# Minibinder variants against bacterial cysteine–tRNA ligase

Target, cysteine–tRNA ligase: MIPPLRVFNTLSRQKEVFEPLNAPLVGMYVCGPTVYSDVHLGNVRTFLSFDVIYRYLKQQGYKVRYVRNITDVGHLTGDQDQGEDKIAKKARLEQLEPMEVVQRYTNGFHEVMQLFNILPPSIEPTATGHIVEQIALTQRLLAAGLAYEMGGLSVF

Starting binder: GRPMTAEEQAADLMRIARKLLRMDPDLEPEQIEAQLAIYQAYLIEIERRGGVPIDEDEIPDWDD

Computed backbone of the complex, before any changes:
């Protein structure tokens, strides 16, 4: 028997008893970095915090599916008509192809995560595959009040 | 409210890292402190590189 867990839900702005949709199965979704620059201090702090939550849920006996994407297209993050997306801009400035930028900064991101002993996620999708499906699912769960939102982390 | 300084972010990161290391039952206190010293060296290098600050999607820290 898994003891009750209370979490602060930013959507309701109160602590709630954590009731996953399909206990003991738990979904965790995190929007990962847009891979156009080196990891900075805030990235490490953020993903380290998520790693604490991930390990805690596993320690409590949940079977956790942790999804952390790599944002490898800039148009998911900005207005393409008003300006150049971040990956394309970085590629132009460094005289690289966009996929060279993606590869370079994805590798850098992974290196830093490993340096801080942050566990890899269950799934690390890119924008080209099932990342869109996972985002859509998470958004529907949040809209239906079936997910807990904790500052950039969705748990369900 | 206000954006955290780099020094405040580093201190908060080290607090979170200590919490994470304490979750590992195989680590003795001396090992935890040694690992934290290694993490601090990594933070110095990360700040030297001058990466771009994280977007607004950060999770608030857990209550200690």
């Amino acid at each position: 028997m898994i003891p009750p867990l209370r979490v602060f839900n930013t959507l309701s702005r109160q602590k709630e008893v954590f009731e996953p949709l399909n206990a003991p199965l738990v979904g965790m979704y995190v929007c990962g970095p847009t891979v156009y620059s080196d990891v900075h201090l805030g990235n490490v702090r953020t993903f380290l915090s998520f790693d604490v939550i991930y390990r805690y849920l596993k320690q409590q006996g949940y079977k956790v599916r942790y999804v952390r994407n790599i944002t490898d297209v800039g148009h998911l993050t900005g207005d393409q008509d008003q300006g150049e997306d971040k990956i394309a801009k970085k590629a132009r400035l460094e005289q690289l192809e966009p996929m060279e930028v993606v590869q370079r900064y994805t590798n850098g991101f992974h290196e830093v995560m490993q340096l801080f002993n942050i566990l890899p996620p269950s799934i690390e999708p890119t924008a080209t595959g099932h990342i869109v499906e996972q985002i859509a699912l998470t958004q529907r769960l949040l809209a239906a009040g079936l997910a807990y939102e904790m500052g950039g982390l969705s748990v369900f | 409210g206000r954006p955290m300084t780099a020094e405040e972010q580093a201190a908060d990161l080290m607090r979170i890292a200590r919490k994470l290391l304490r979750m590992d039952p195989d680590l003795e206190p001396e090992q935890i402190e040694a690992q934290l010293a290694i993490y601090q060296a990594y933070l110095i290098e990360i700040e030297r590189r001058g990466g771009v600050p994280i977007d607004e999607d950060e999770i608030p820290d857990w209550d200690d």

Nothing here was measured; all structures and binding effects were computational predictions.

## Design 1: Y42F+I54V

The computed guess was that Y42F+I54V weakened binding. The mutations removed a hydroxyl from the binder's second helix and shortened a loop side chain. Neither this design nor the start could be placed reliably on the target, so contacts offered no explanation. The start remained the baseline.

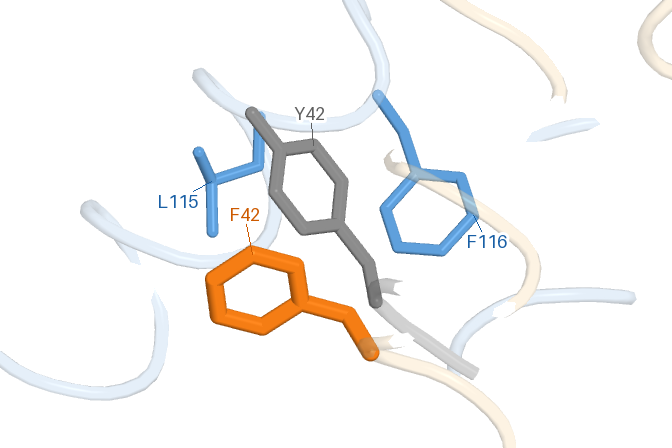
Y42F near target Leu115 and Phe116, with the old side chain in gray, the new one in orange and target residues in blue. Dashes in these pictures mark polar contacts in a single prediction; the text follows the consensus of the predictions, so the two can differ.

## Design 2: L20N

Prediction: L20N in the binder greatly strengthened binding. With Leu20 in the first helix, the binder had no dependable placement. Asn20 rested against target Leu48 and hydrogen-bonded to target Asp51 and Asn117, including the latter's backbone. An amide can both donate and accept hydrogen bonds, which probably suited this polar patch better than leucine's hydrocarbon. This design became the baseline.

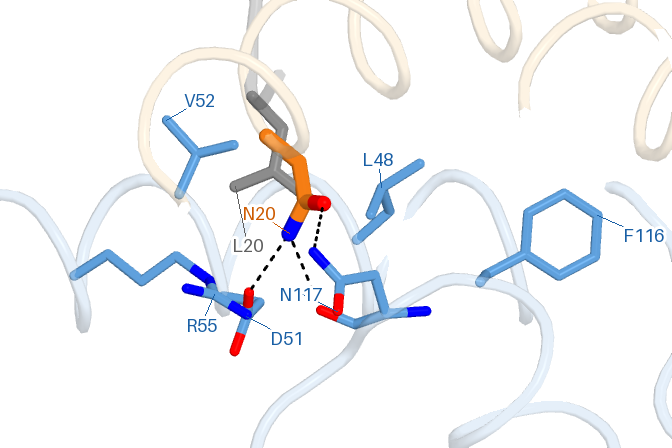
L20N among target Leu48, Asp51, Val52, Arg55, Phe116 and Asn117.

## Design 3: Y39F

For predicted binding, Y39F was highly detrimental. Tyr39, in the binder's second helix, had lain against target Leu115 and Phe116 and hydrogen-bonded to the Leu115 backbone. Phenylalanine lacks only the hydroxyl, yet the binder's placement became uncertain, suggesting that this bond helped anchor the helix. Tyr39 was kept.

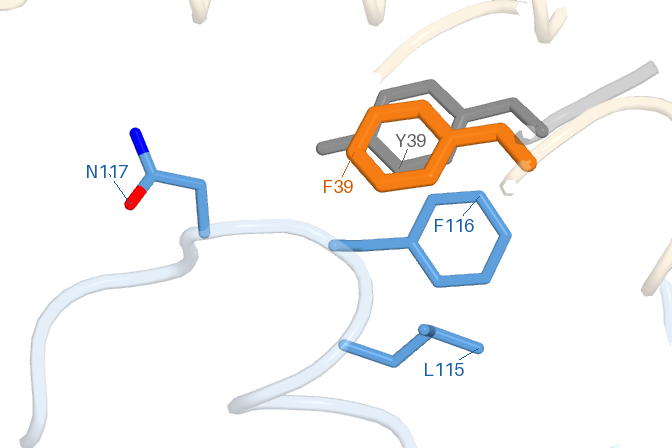
Y39F beside target Leu115, Phe116 and Asn117.

## Design 4: D63A

The calculations suggested that D63A left binding about unchanged. The pose moved, but neither aspartate nor alanine at this position in the binder's tail held a lasting target contact, so the charge appeared dispensable. The baseline stood.

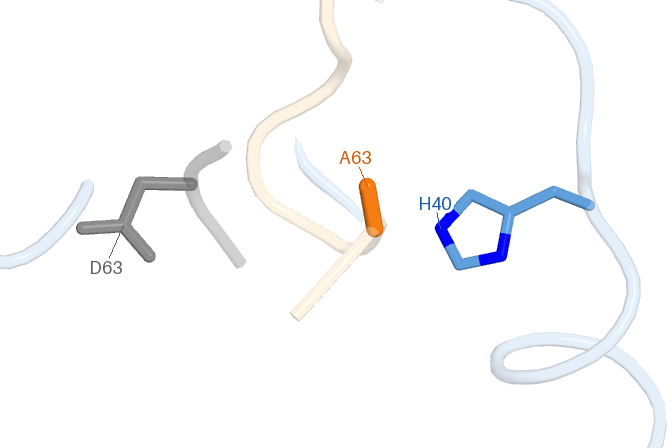
D63A with target His40, the old binder overlaid on the new pose.

## Design 5: M23A+W62F

Modelled result: M23A+W62F greatly weakened binding. Met23, in the binder's first helix, had pressed against target Val52, Arg55 and Tyr56 while its backbone hydrogen-bonded to target Gln59. Ala23 reached only Arg55. In the binder's tail, Trp62 had grazed target Thr77, whereas Phe62 met target Ile53.

The binder shifted, bringing its Ile46, Arg49 and Val52 against target Leu41, Asp38 and Tyr36, respectively, while its Gln35 lost a hydrogen bond to the target Leu115 backbone. Lost methionine packing was a plausible cause, though this pair alone could not separate the mutations. Neither was kept.

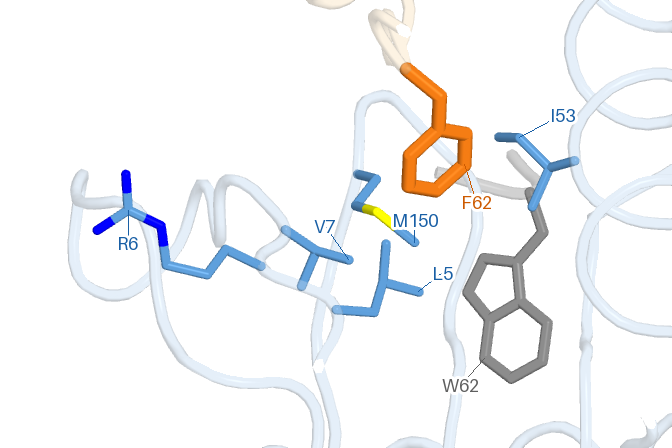
W62F with target Leu5, Arg6, Val7, Ile53 and Met150, the old binder overlaid on the new pose.

## Design 6: Q35P+W62L

For computed binding, Q35P+W62L was severely detrimental. Binder Gln35 had hydrogen-bonded to the target Leu115 backbone and binder Trp62 had brushed target Thr77, but the variant had no reliable pose. Proline cannot supply that bond and may have distorted the second helix, although its effect was not isolated. The baseline was retained.

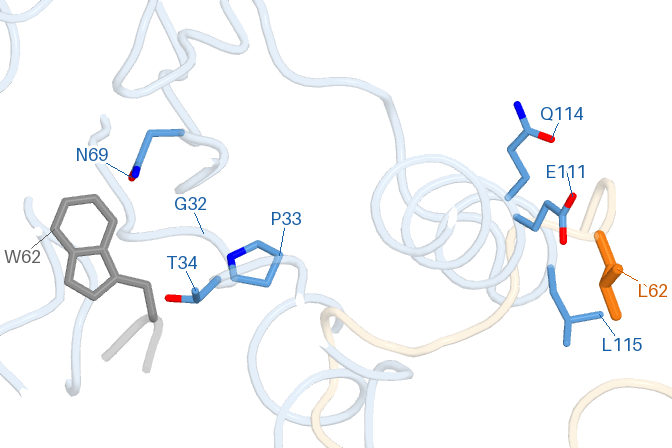
W62L with target Gly32, Pro33, Thr34 and Leu115, the variant overlaid on the earlier pose.

## Design 7: Q9R

The expectation was that Q9R weakened binding. Gln9, in the binder's first helix, had leaned on target Leu41, while Arg9 found no consistent partner. In the altered pose, binder Ile16 met target Arg45, binder Tyr39 hydrogen-bonded to the target Phe116 backbone, and binder Arg15 approached the similarly charged Arg45. Losing the Leu41 contact may have outweighed the gains. Gln9 stayed.

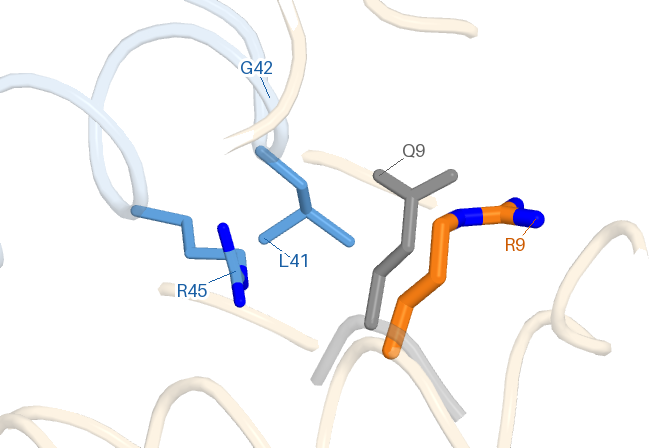
Q9R near target Leu41, Gly42 and Arg45.

## Design 8: D61S+D63E

Prediction: D61S+D63E in the binder left binding roughly as it was. One tail mutation removed a charge and the other lengthened an acidic side chain. Despite a change in pose, neither position engaged the target steadily before or after, which fitted the neutral result. The pair was not carried forward.

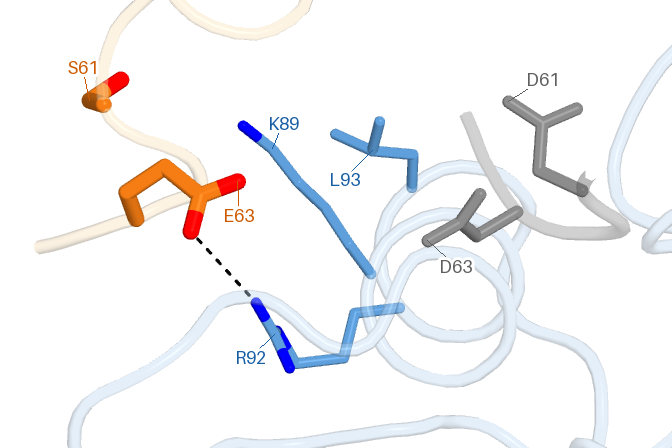
D61S+D63E with target Lys89, Arg92 and Leu93, the old binder overlaid on the new pose.

## Design 9: I16G+Y39K

For modelled binding, I16G+Y39K was strongly detrimental. Binder Ile16 had sat against target Leu48, whereas Gly16 only skimmed target Leu48 and Val52. Binder Lys39 kept tyrosine's bond to the target Leu115 backbone and its Phe116 contact, and added a hydrogen bond to target Asn117, but lost the packing against Leu115.

As the pose moved, binder Asn20 and Asp24 lost hydrogen bonds to Asn117, and binder Met23 lost its backbone bond to target Gln59. Reduced hydrophobic coverage and glycine's tendency to loosen helices could both have contributed. The baseline held.

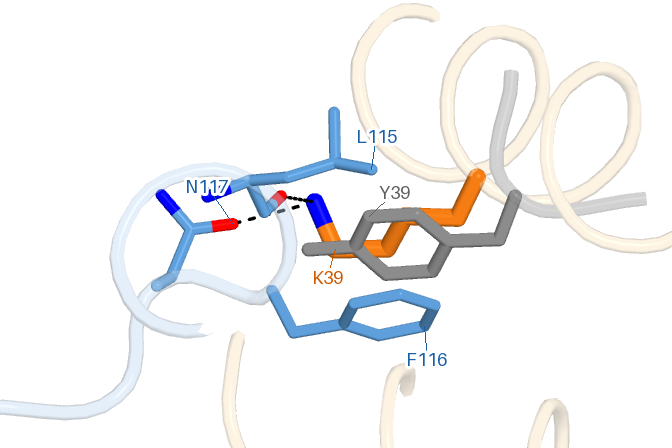
Y39K beside target Leu115, Phe116 and Asn117.

## Design 10: Q9D+D64R

The computed guess was that Q9D+D64R weakened binding. Binder Asp9 traded glutamine's contact with target Leu41 for a salt bridge to target Arg45, while binder position 64 had no steady partner in either form. The pose shifted, and the binder Met23 backbone lost its bond to target Gln59. Designs with either charge at position 9 had now fared worse, suggesting that Leu41 packing mattered more than charge pairing. Both mutations were dropped.

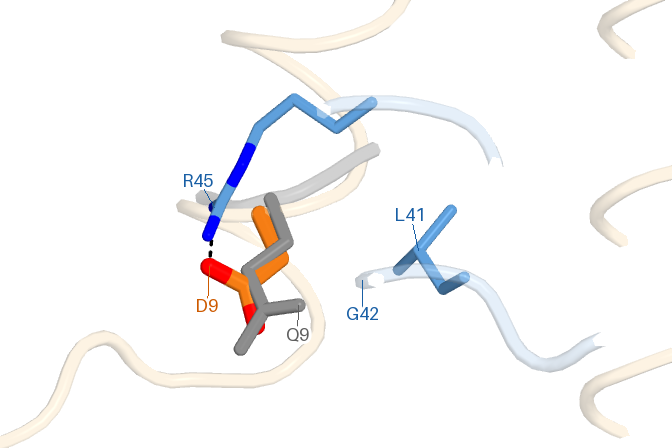
Q9D near target Leu41, Gly42 and Arg45.

## Design 11: W62F

Modelled result: W62F alone left binding about the same. With a shift in pose, this binder tail residue exchanged a glancing contact with target Thr77 for equally faint ones with target Cys31 and Gly32. The result pointed to M23A as the likelier cause of the loss in design 5. The baseline kept Trp62.

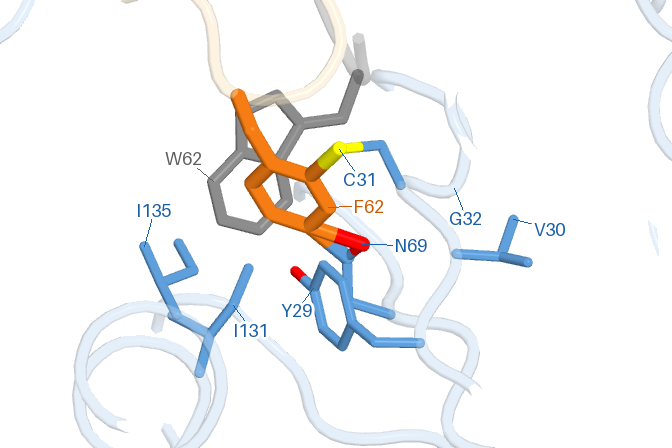
W62F with target Tyr29, Val30, Cys31 and Gly32, the old binder overlaid on the new pose.

## Design 12: A10I+L13V

For predicted binding, A10I+L13V was beneficial. In the binder's first helix, Ala10 had scarcely reached target Leu41, and the larger Ile10 settled against it. Binder Leu13 had contacted target Leu41, Val44, Arg45, Leu48 and Phe116, of which Val13 retained only Leu41 and Arg45.

The pose adjusted, bringing binder Ile16 onto Arg45 and binder Arg15 near that same positive charge. Redistributing hydrophobic bulk may have seated the helix better, though neither mutation could be credited alone. Both joined L20N in the new baseline.

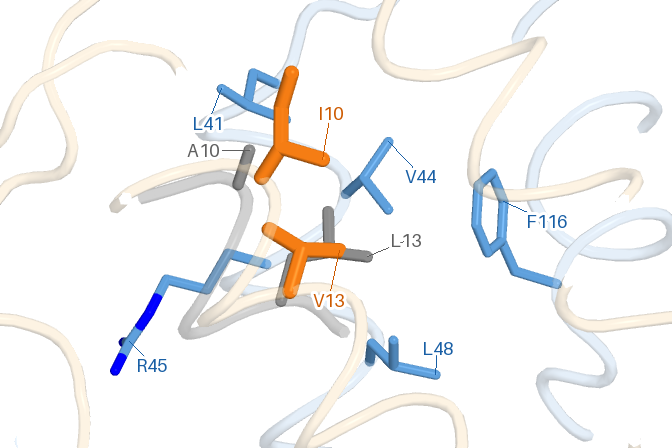
A10I+L13V among target Leu41, Val44, Arg45, Leu48 and Phe116.

## Design 13: Y39R+E58H

The calculations suggested that Y39R+E58H weakened binding. Binder Arg39 preserved the bond to the target Leu115 backbone and the contact with target Phe116, but lacked tyrosine's packing against Leu115. Binder loop position 58 had no lasting contact either way, and the changed pose cost binder Asp12 its packing against target Arg45. Together with the phenylalanine and lysine variants, this implied that position 39 benefited from both a ring and a hydrogen-bond donor. Neither mutation was adopted.

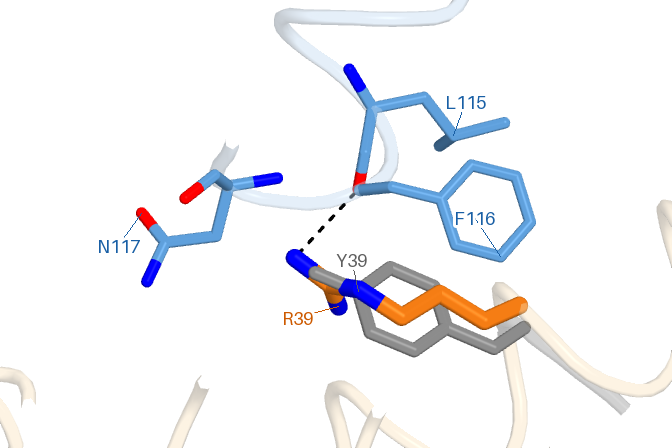
Y39R beside target Leu115, Phe116 and Asn117.

## Design 14: M23Y+L43W

Prediction: M23Y+L43W in the binder sharply weakened binding. Tyr23 kept methionine's contacts with target Val52, Arg55 and Tyr56 and added Gln59. In the binder's second helix, Trp43 kept leucine's contacts with target Leu41 and Phe116 and added Val44. These gains did not explain the loss, although the pose moved and the rigid rings may have fitted poorly. The baseline was unchanged.

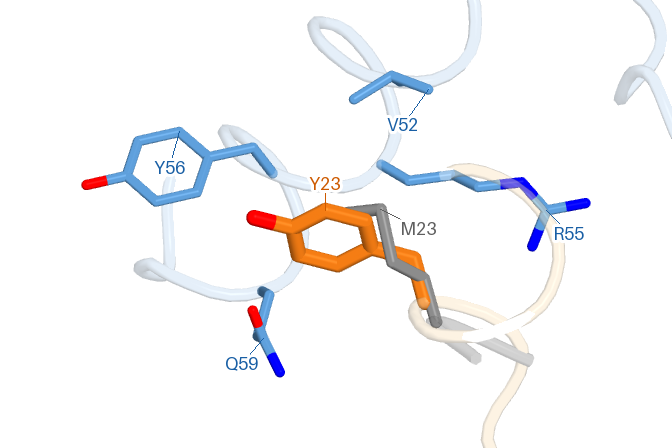
M23Y with target Val52, Arg55, Tyr56 and Gln59.

## Design 15: I46M

For computed binding, I46M was essentially neutral. Ile46, in the binder's second helix, had rested on target His40, and the more flexible Met46 also reached target Val39 and Val44. The shifted pose brought binder Trp62 against target Gly151. The broader contact yielded no clear advantage, so Ile46 stayed.

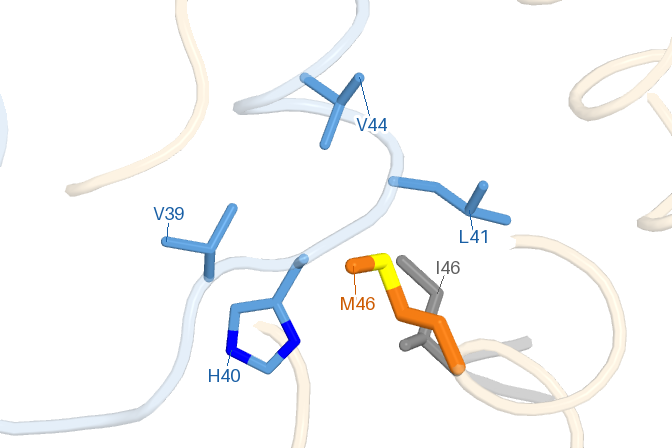
I46M among target Val39, His40, Leu41 and Val44.

## Design 16: D24Y

The expectation was that D24Y greatly weakened binding. Asp24, in the loop between the binder's helices, had hydrogen-bonded to target Asn117. With Tyr24, the binder could no longer be placed with confidence. A bulky ring probably could not reproduce the short carboxylate's bonding geometry. Asp24 was retained.

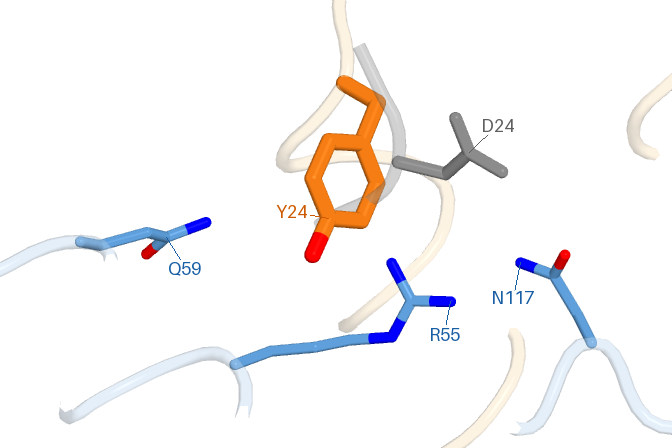
D24Y with target Arg55, Gln59 and Asn117, the variant overlaid on the earlier pose.

## Final design: A10I+L13V+L20N

Design 12 ranked best overall and was predicted to bind far better than the start.

Final binder: GRPMTAEEQIADVMRIARKNLRMDPDLEPEQIEAQLAIYQAYLIEIERRGGVPIDEDEIPDWDD

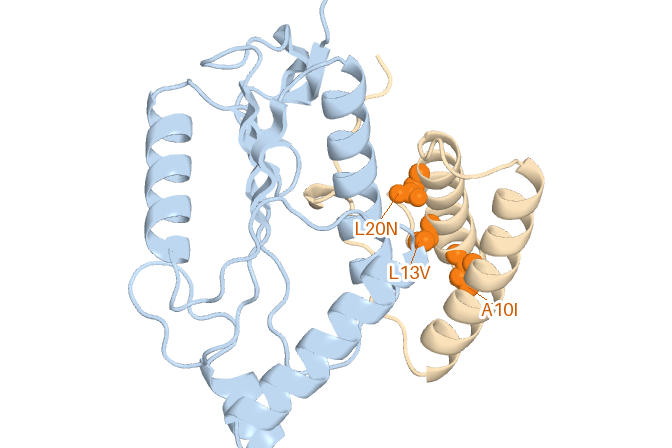
The final complex, with the target in pale blue, the binder in pale orange and the side chains changed by A10I+L13V+L20N as orange spheres.

## What the predictions favored for this target

The predictions favored compact polar side chains facing target Asp51 and Asn117: asparagine at binder position 20, supported by aspartate at 24. At target Leu115 and Phe116, they preferred binder Tyr39, which combined ring packing with a bond to the target backbone, alongside binder Gln35.

Around these anchors, they favored moderately sized hydrophobic side chains. Binder Ile10, Val13 and Leu43 gathered around target Leu41 with the uncharged Gln9, binder Ile16 covered target Leu48, and binder Met23 spanned target Val52, Arg55 and Tyr56.

The predictions argued against charge at binder position 9, leucine at 20, tyrosine at 24 and every replacement tried at 39. Paired mutations also cast doubt on glycine at 16, proline at 35, alanine at 23 and large rings at 23 or 43. Mutations confined to the tail made little difference, and extra contacts did not by themselves improve predicted binding.